The target is ribonuclease P protein component 4 from DPANN group archaea, a subunit of the enzyme that trims precursor tRNA. Its binding site is an exposed strand edge, flanked by loops and rich in lysine and arginine.

The target sequence is: MPGKTRPKKRRYQKKPSSTLSDAKDHIQKLFTQAKKAAKDNPALANRYTTLARKVAMKFKIRLTPEQKRLFCPHCYKFLLPGRNLRVRIHQHRVIYYCLNCKKFWRKPISKKSFKKT

The starting design, a 69-residue minibinder, is: GDEDDYDIELNIRGKDENGYYKVPVRLSRRATEENIEILEIVLEDLGFSPEQIEEIVRAAREQLRRRQQ

Backbone model:
Amino acid sequence: MPGKTRPKKRRYQKKPSSTLSDAKDHIQKLFTQAKKAAKDNPALANRYTTLARKVAMKFKIRLTPEQKRLFCPHCYKFLLPGRNLRVRIHQHRVIYYCLNCKKFWRKPISKKSFKKT
Amino acid sequence: GDEDDYDIELNIRGKDENGYYKVPVRLSRRATEENIEILEIVLEDLGFSPEQIEEIVRAAREQLRRRQQ
Repeated sequence: MPGKTRPKKRRYQKKPSSTLSDAKDHIQKLFTQAKKAAKDNPALANRYTTLARKVAMKFKIRLTPEQKRLFCPHCYKFLLPGRNLRVRIHQHRVIYYCLNCKKFWRKPISKKSFKKT
Repeated sequence: GDEDDYDIELNIRGKDENGYYKVPVRLSRRATEENIEILEIVLEDLGFSPEQIEEIVRAAREQLRRRQQ
């Protein structure tokens, strides 16, 4: 009497979760190095930013809001206060201007962050 | 005009020989204390140190106070 073969009990392949964690750590290290380089070597800071974005794209990782505010949303150059960023406050709005590409964007202010009094 | 389209402008200019950034803050005639509170939040988000933020905010408040005389 033929016995019923068990279904293949599993397919094993290397789980990508540790790879994603390593990629996230690498992205953060690149932005940390961009911050360190920005004062004396803006071109190097821009290179670190580009590398961090490429790693994020490769692994389909969304950058955190903290990471996203480090560079221009239009030209992707590292933003260094005192060099390439103008900030204006009008009423309750904050307007950023990139001196590299000359484009504006708005920074949202959280209601929790803004306090009257 | 373009200069009238803000309450506070943070016009960050390059560093001096000692690496110290000059951070001039320009207040329009419509600037208020609420605008300075927002400036403090913006400076924190931009990564300024607490000491730098205190210096910049103090200078902005002094500018505001002088206009009220």

The binder's first strand, Asp7 to Leu10, pairs through its backbone with the target's Val87 and Ile89. Beside it, a binder helix lays Ile38, Leu39 and Val42 on a hydrophobic patch that includes the target's Ile89, Val94 and Ile109, while the binder's Ile12 and Tyr21 meet the target loop around Pro81. All structures here are generated by computer, and every effect on binding is predicted from them rather than measured.

If we want tighter binding, is a variant with Asp7 to Asn, Glu9 to Leu and Glu44 to Arg worth making? Likely yes: predicted binding improves, and it becomes the running best. Asn7 keeps the aspartate's contacts with the target's Ile89, His90 and Gln91. Leu9 gives up salt bridges to the target's Arg86 and Arg88, and position 44 has no stable partner before or after. Elsewhere, the binder's Asp4 gains a backbone hydrogen bond to target His90, and its Leu10 reaches target Ile89. The strand may sit better, but no single mutation can take the credit.

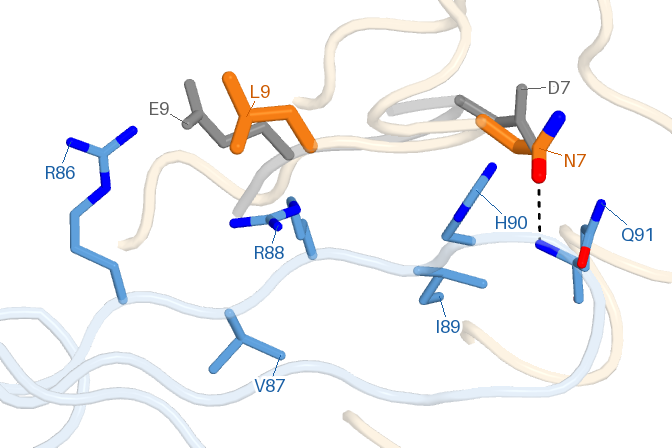
Asp7 to Asn and Glu9 to Leu beside target residues Arg86 through Gln91, with old side chains gray, new ones orange and the target's residues blue. The close-ups each come from a single predicted structure, whose polar contacts are dashed; the text follows the consensus of the predictions, so the two can differ.

How should we rate Asn35 to Tyr together with Leu46 to Ala? Very harmful, the prediction says. Tyr35 loses the hydrogen bond to the backbone of target Gln91, Ala46 only grazes the target's Pro81, where leucine rested, and the binder shifts. Either the lost bond or the shrunken hydrophobic contact could be responsible.

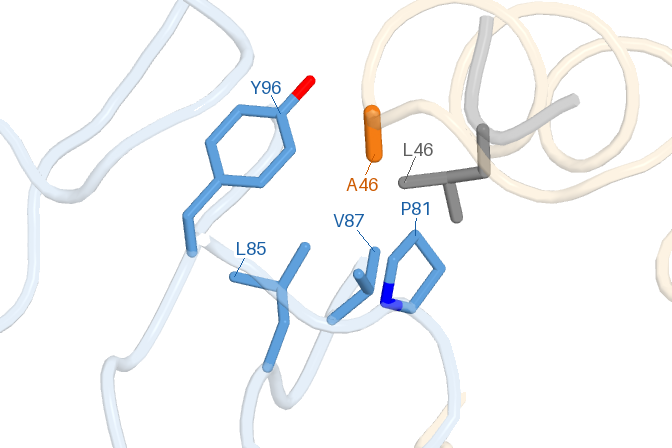
Leu46 to Ala near the target's Pro81, Leu85, Val87 and Tyr96.

Does Leu9 to Asn with Arg13 to Lys hurt or help? Neither: computed binding is about the same, so the running best stands. Asn9 hydrogen bonds to the target's Arg88, which leucine only brushed, and position 13 stays out of contact. The binder's Asp4 loses its bond to target His90, so gains and losses may cancel.

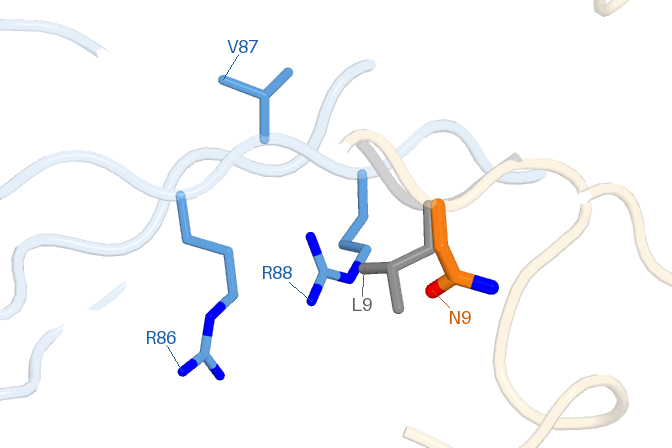
Leu9 to Asn beside the target's Arg86, Val87 and Arg88.

What verdict describes the effect of Asn7 to Gln, Asn35 to Thr and Ile41 to Trp? Decline, and the predicted drop is large. Previously, both asparagines bonded to the backbone of target Gln91, and Ile41 lay against target Phe114. The variant cannot be placed reliably on the target, so there are no new contacts to explain the result.

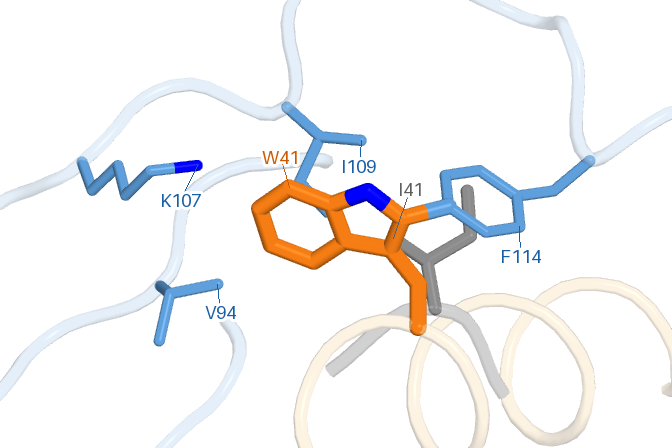
Ile41 to Trp with the target's Val94, Lys107, Ile109 and Phe114.

Would Leu10 to Tyr with Ile41 to Val be worth synthesizing? No, it is expected to bind far worse. Leu10 normally nestles against the target's Val87 and Ile89, where a larger ring with a polar tip may fit poorly, and valine has less reach toward target Phe114. With no trustworthy model of this complex, both ideas remain guesses.

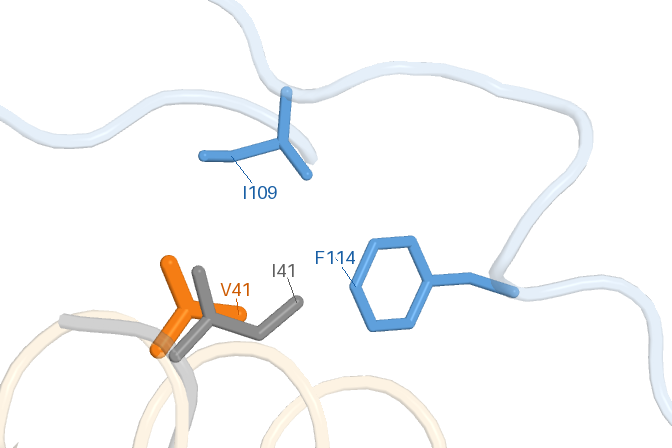
Ile41 to Val, overlaid on the earlier design's pose, near the target's Ile109 and Phe114.

What rating goes to Leu10 to Phe with Ile41 to Gly? Most likely harmful, by a wide computed margin. Phe10 keeps the backbone pairing and packing with target Val87 but loses target Ile89, and Gly41 has no side chain to offer target Phe114. Glycine also tends to destabilize helices, so either mutation could do the damage.

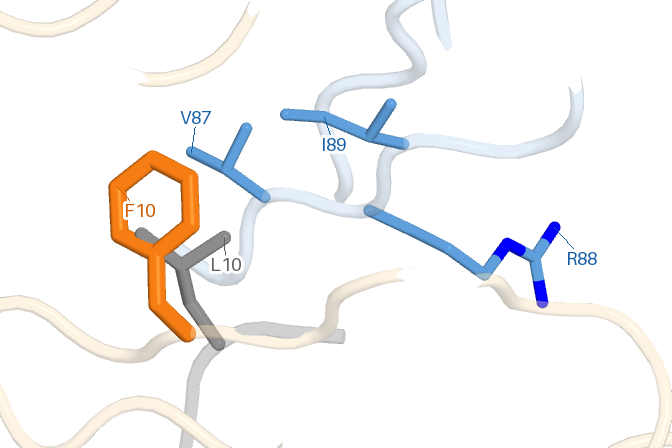
Leu10 to Phe beside the target's Val87, Arg88 and Ile89.

Is binding helped or hurt by Ile8 to Tyr with Asp45 to Thr? Badly hurt, according to the prediction. Ile8 both pairs with and leans on the target's Ile89, whereas Asp45 only skims target Arg69 in the running best. That makes the tyrosine a plausible suspect, though the variant yields no dependable arrangement in which to check.

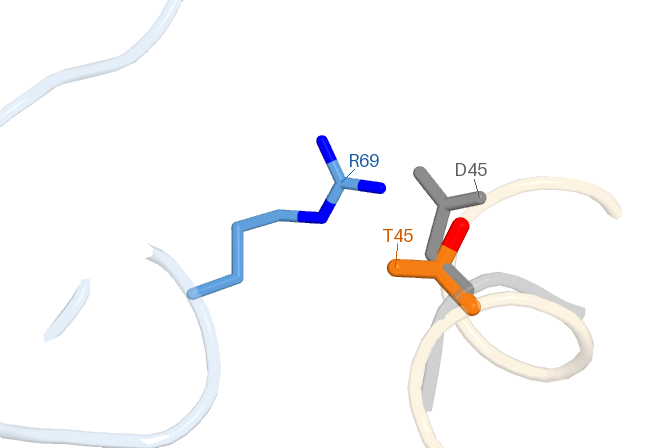
Asp45 to Thr near the target's Arg69.

What follows from Asn35 to Trp with Val42 to Leu? Decline, predicted to be steep. Asn35 had bonded to the backbone of target Gln91, and Val42 had sat against target Val94. Both replacements are bigger and might crowd the helix off the surface, but the binder's placement is too uncertain to tell.

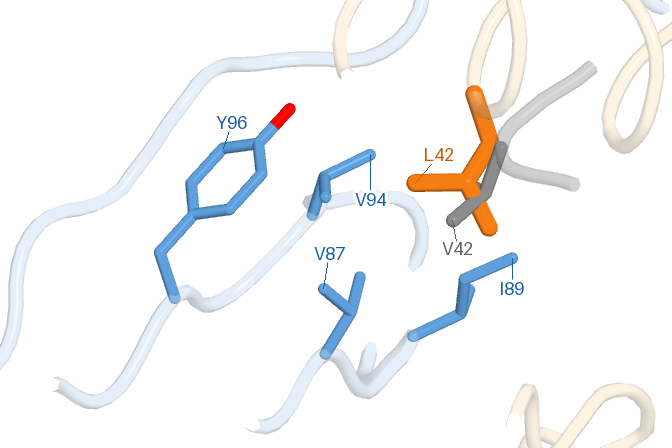
Val42 to Leu among the target's Val87, Ile89, Val94 and Tyr96.

Should we make the variant with Leu10 to Met and Ile38 to Leu? No, its modelled binding is much weaker. Met10 holds target Val87 but lets go of target Ile89. Leu38 retains the target's Ile89 and His92 while losing Ile109 and Phe114. Both positions stay hydrophobic, which suggests that shape matters here as well as greasiness.

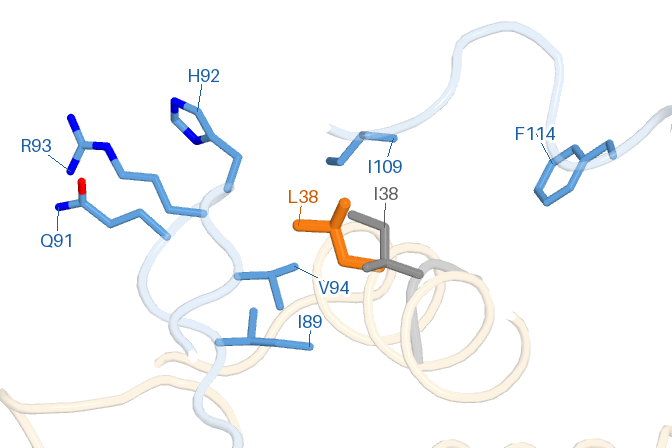
Ile38 to Leu with the target's Ile89, His92, Val94, Ile109 and Phe114.

How does Asp5 to Asn with Gly47 to Glu rate? Beneficial, by prediction, and both mutations join the running best. Asn5 keeps the backbone hydrogen bond to target Arg88, while Glu47 forms a salt bridge with target Lys35, where glycine had no lasting contact. An acid suits this basic surface, so the bridge is a reasonable explanation, although the two mutations are not tested apart.

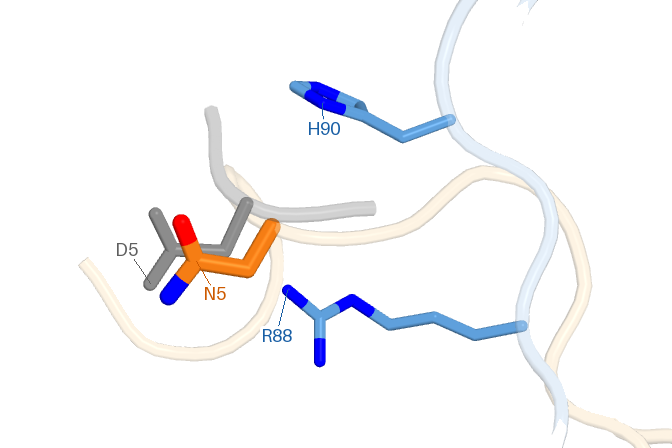
Asp5 to Asn beside the target's Arg88 and His90.

Do Asn35 to His and Asp45 to Glu help or hurt? Neither is the computed answer, and the running best is kept. His35 preserves the bond to the backbone of target Gln91 and adds some packing there. Asp45 by now rests on target Arg69 and forms a salt bridge with target Lys107; glutamate does both, though it drops a backbone hydrogen bond to Arg69. Each replacement seems to cover the main job of the original.

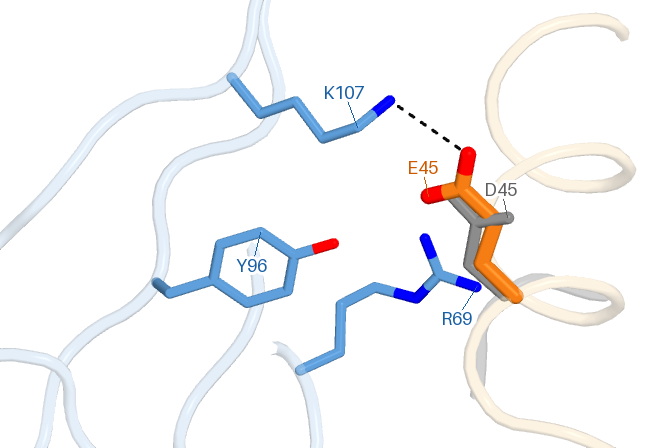
Asp45 to Glu with the target's Arg69, Tyr96 and Lys107.

Which verdict sums up the effect of Lys22 to Ile with Asp45 to Glu? None, as predicted binding hardly moves, and neither mutation is carried forward. Position 22 has no steady hold on the target in either form, and Glu45 again pairs with target Lys107. Both acids appear acceptable there.

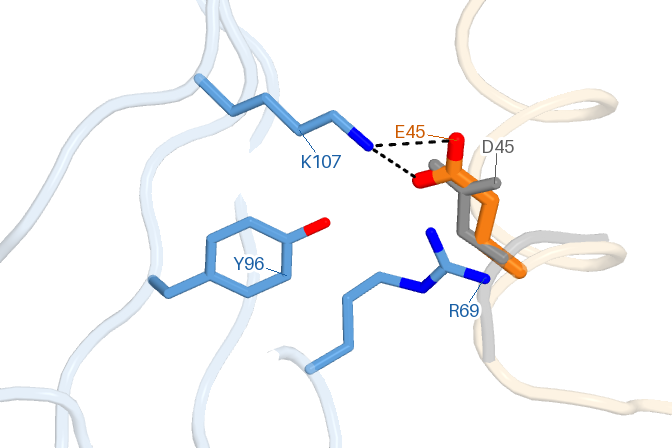
The target's Arg69, Tyr96 and Lys107 around the binder's Asp45 to Glu mutation.

Is a variant with Asn7 to Leu, Ile38 to Leu and Asp45 to Gln worth the synthesis? No, far weaker binding is predicted. Leu7 loses the hydrogen bonds to the target's Ile89 and Gln91, and neutral Gln45 loses the salt bridge to target Lys107. The binder moves, and its Asp4, Asn5 and Ile8 also lose backbone bonds. Leu38 keeps the same partners as isoleucine this time, so the trouble may lie more with the loosened strand or the missing charge.

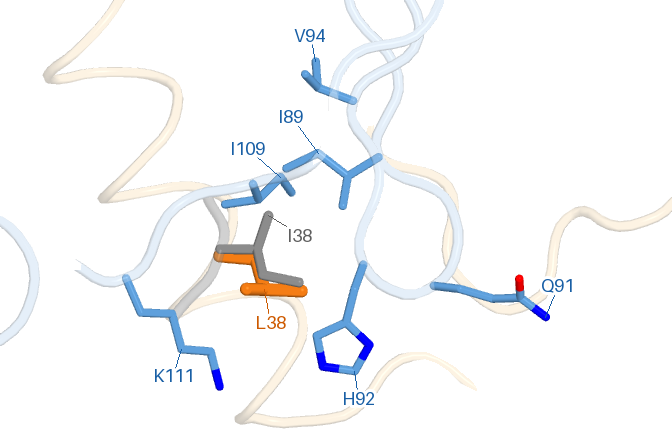
Ile38 to Leu near the target's Ile89, His92, Val94 and Ile109.

How would you rate Ile12 to Pro with Lys15 to Ile? Most likely beneficial: computed binding improves, and this variant becomes the running best. Ile12 touched the target's Pro81 and Gly82, whereas Pro12 settles among its Gly82, Arg83, Leu85, Arg86 and Leu99. Ile15 lies against target Lys39, where lysine had no stable contact, and the binder's Leu9 and Asn11 now engage target Arg86. Proline may stiffen the loop in a useful shape, and shedding a positive charge may suit a basic target, but their shares cannot be separated.

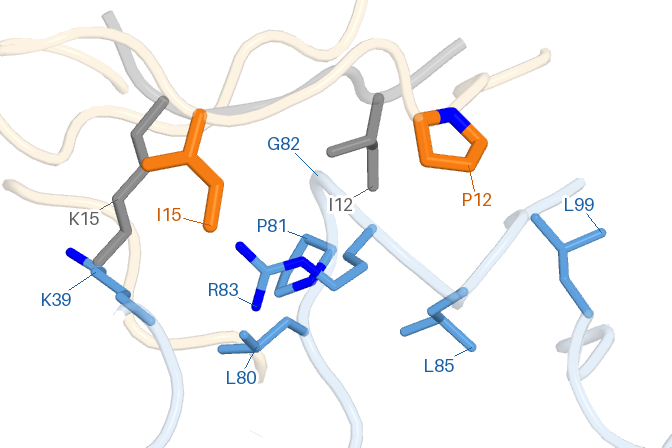
Ile12 to Pro and Lys15 to Ile, with the earlier binder overlaid on the variant's pose, near the target's Lys39, Pro81, Gly82, Arg83, Leu85 and Leu99.

Will Ile8 to Phe with Gly14 to Asn hurt or help? It is predicted to hurt severely. Ile8 and Gly14 make backbone pairings with the target's Ile89 and Gly82, respectively. Such close approaches may leave little room for larger side chains, but no reliable bound structure emerges to confirm it.

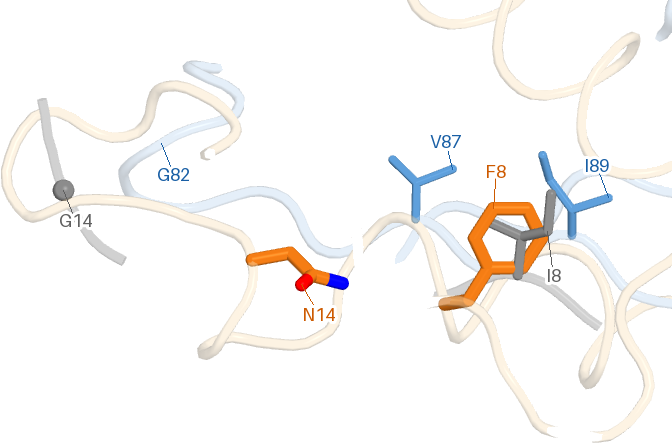
Ile8 to Phe and Gly14 to Asn, overlaid on the earlier design's pose, with the target's Gly82, Val87 and Ile89.

What is the verdict on Glu37 to Arg with Ile38 to Tyr? Decline, and a large one in the calculation. Arg37 gives up a faint contact with target Phe114. Tyr38 keeps the target's Ile89, His92 and Ile109 and even adds Gln91, yet the binder's Pro12, Tyr21 and Val23 lose the target's Leu99, Leu80 and Pro81, respectively. Perhaps the ring is accommodated at the expense of packing farther away.

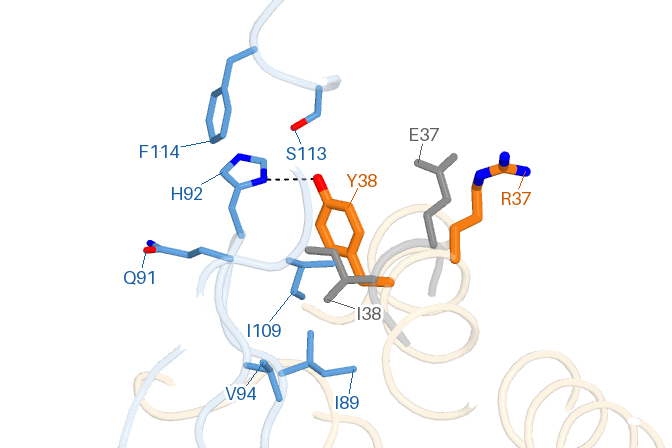
Ile38 to Tyr and Glu37 to Arg with the target's Ile89, Gln91, His92, Ile109 and Phe114.

The best design overall therefore carries Asp5 to Asn, Asp7 to Asn, Glu9 to Leu, Ile12 to Pro, Lys15 to Ile, Glu44 to Arg and Gly47 to Glu. It is predicted to bind far better than the start, with a confidently modelled interface.

Its sequence is: GDEDNYNILLNPRGIDENGYYKVPVRLSRRATEENIEILEIVLRDLEFSPEQIEEIVRAAREQLRRRQQ

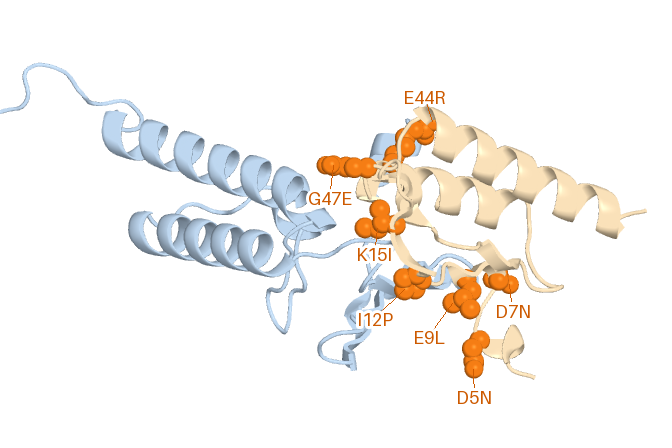
The whole final complex, with the target pale blue, the binder pale orange and side chains that differ from the start as orange spheres.

So what does this target want from a binder? The predictions favor a strand paired with the target's Val87 and Ile89, carrying Asn7, Ile8 and Leu10. Binder position 9 is more forgiving, accepting leucine or asparagine. Beyond the strand, they favor Pro12 and Ile15 as a pair, with Gly14 left against target Gly82. On the binder's helix, they favor branched hydrophobic side chains at Ile38, Ile41, Val42 and Leu46, a modest hydrogen bond donor such as asparagine or histidine at 35, and either acid at 45 for target Lys107. Just past the helix, Glu47 supplies a partner for target Lys35.

The predictions disfavor variants that put aromatic rings at binder positions 8, 10, 38 or 41, place tyrosine or tryptophan at 35, or trim the side chains at 41 or 46. Even conservative swaps at 10, 38 and 42 appear only in variants that fare poorly. Because those mutations all come in combinations, treat each as a caution rather than an isolated effect.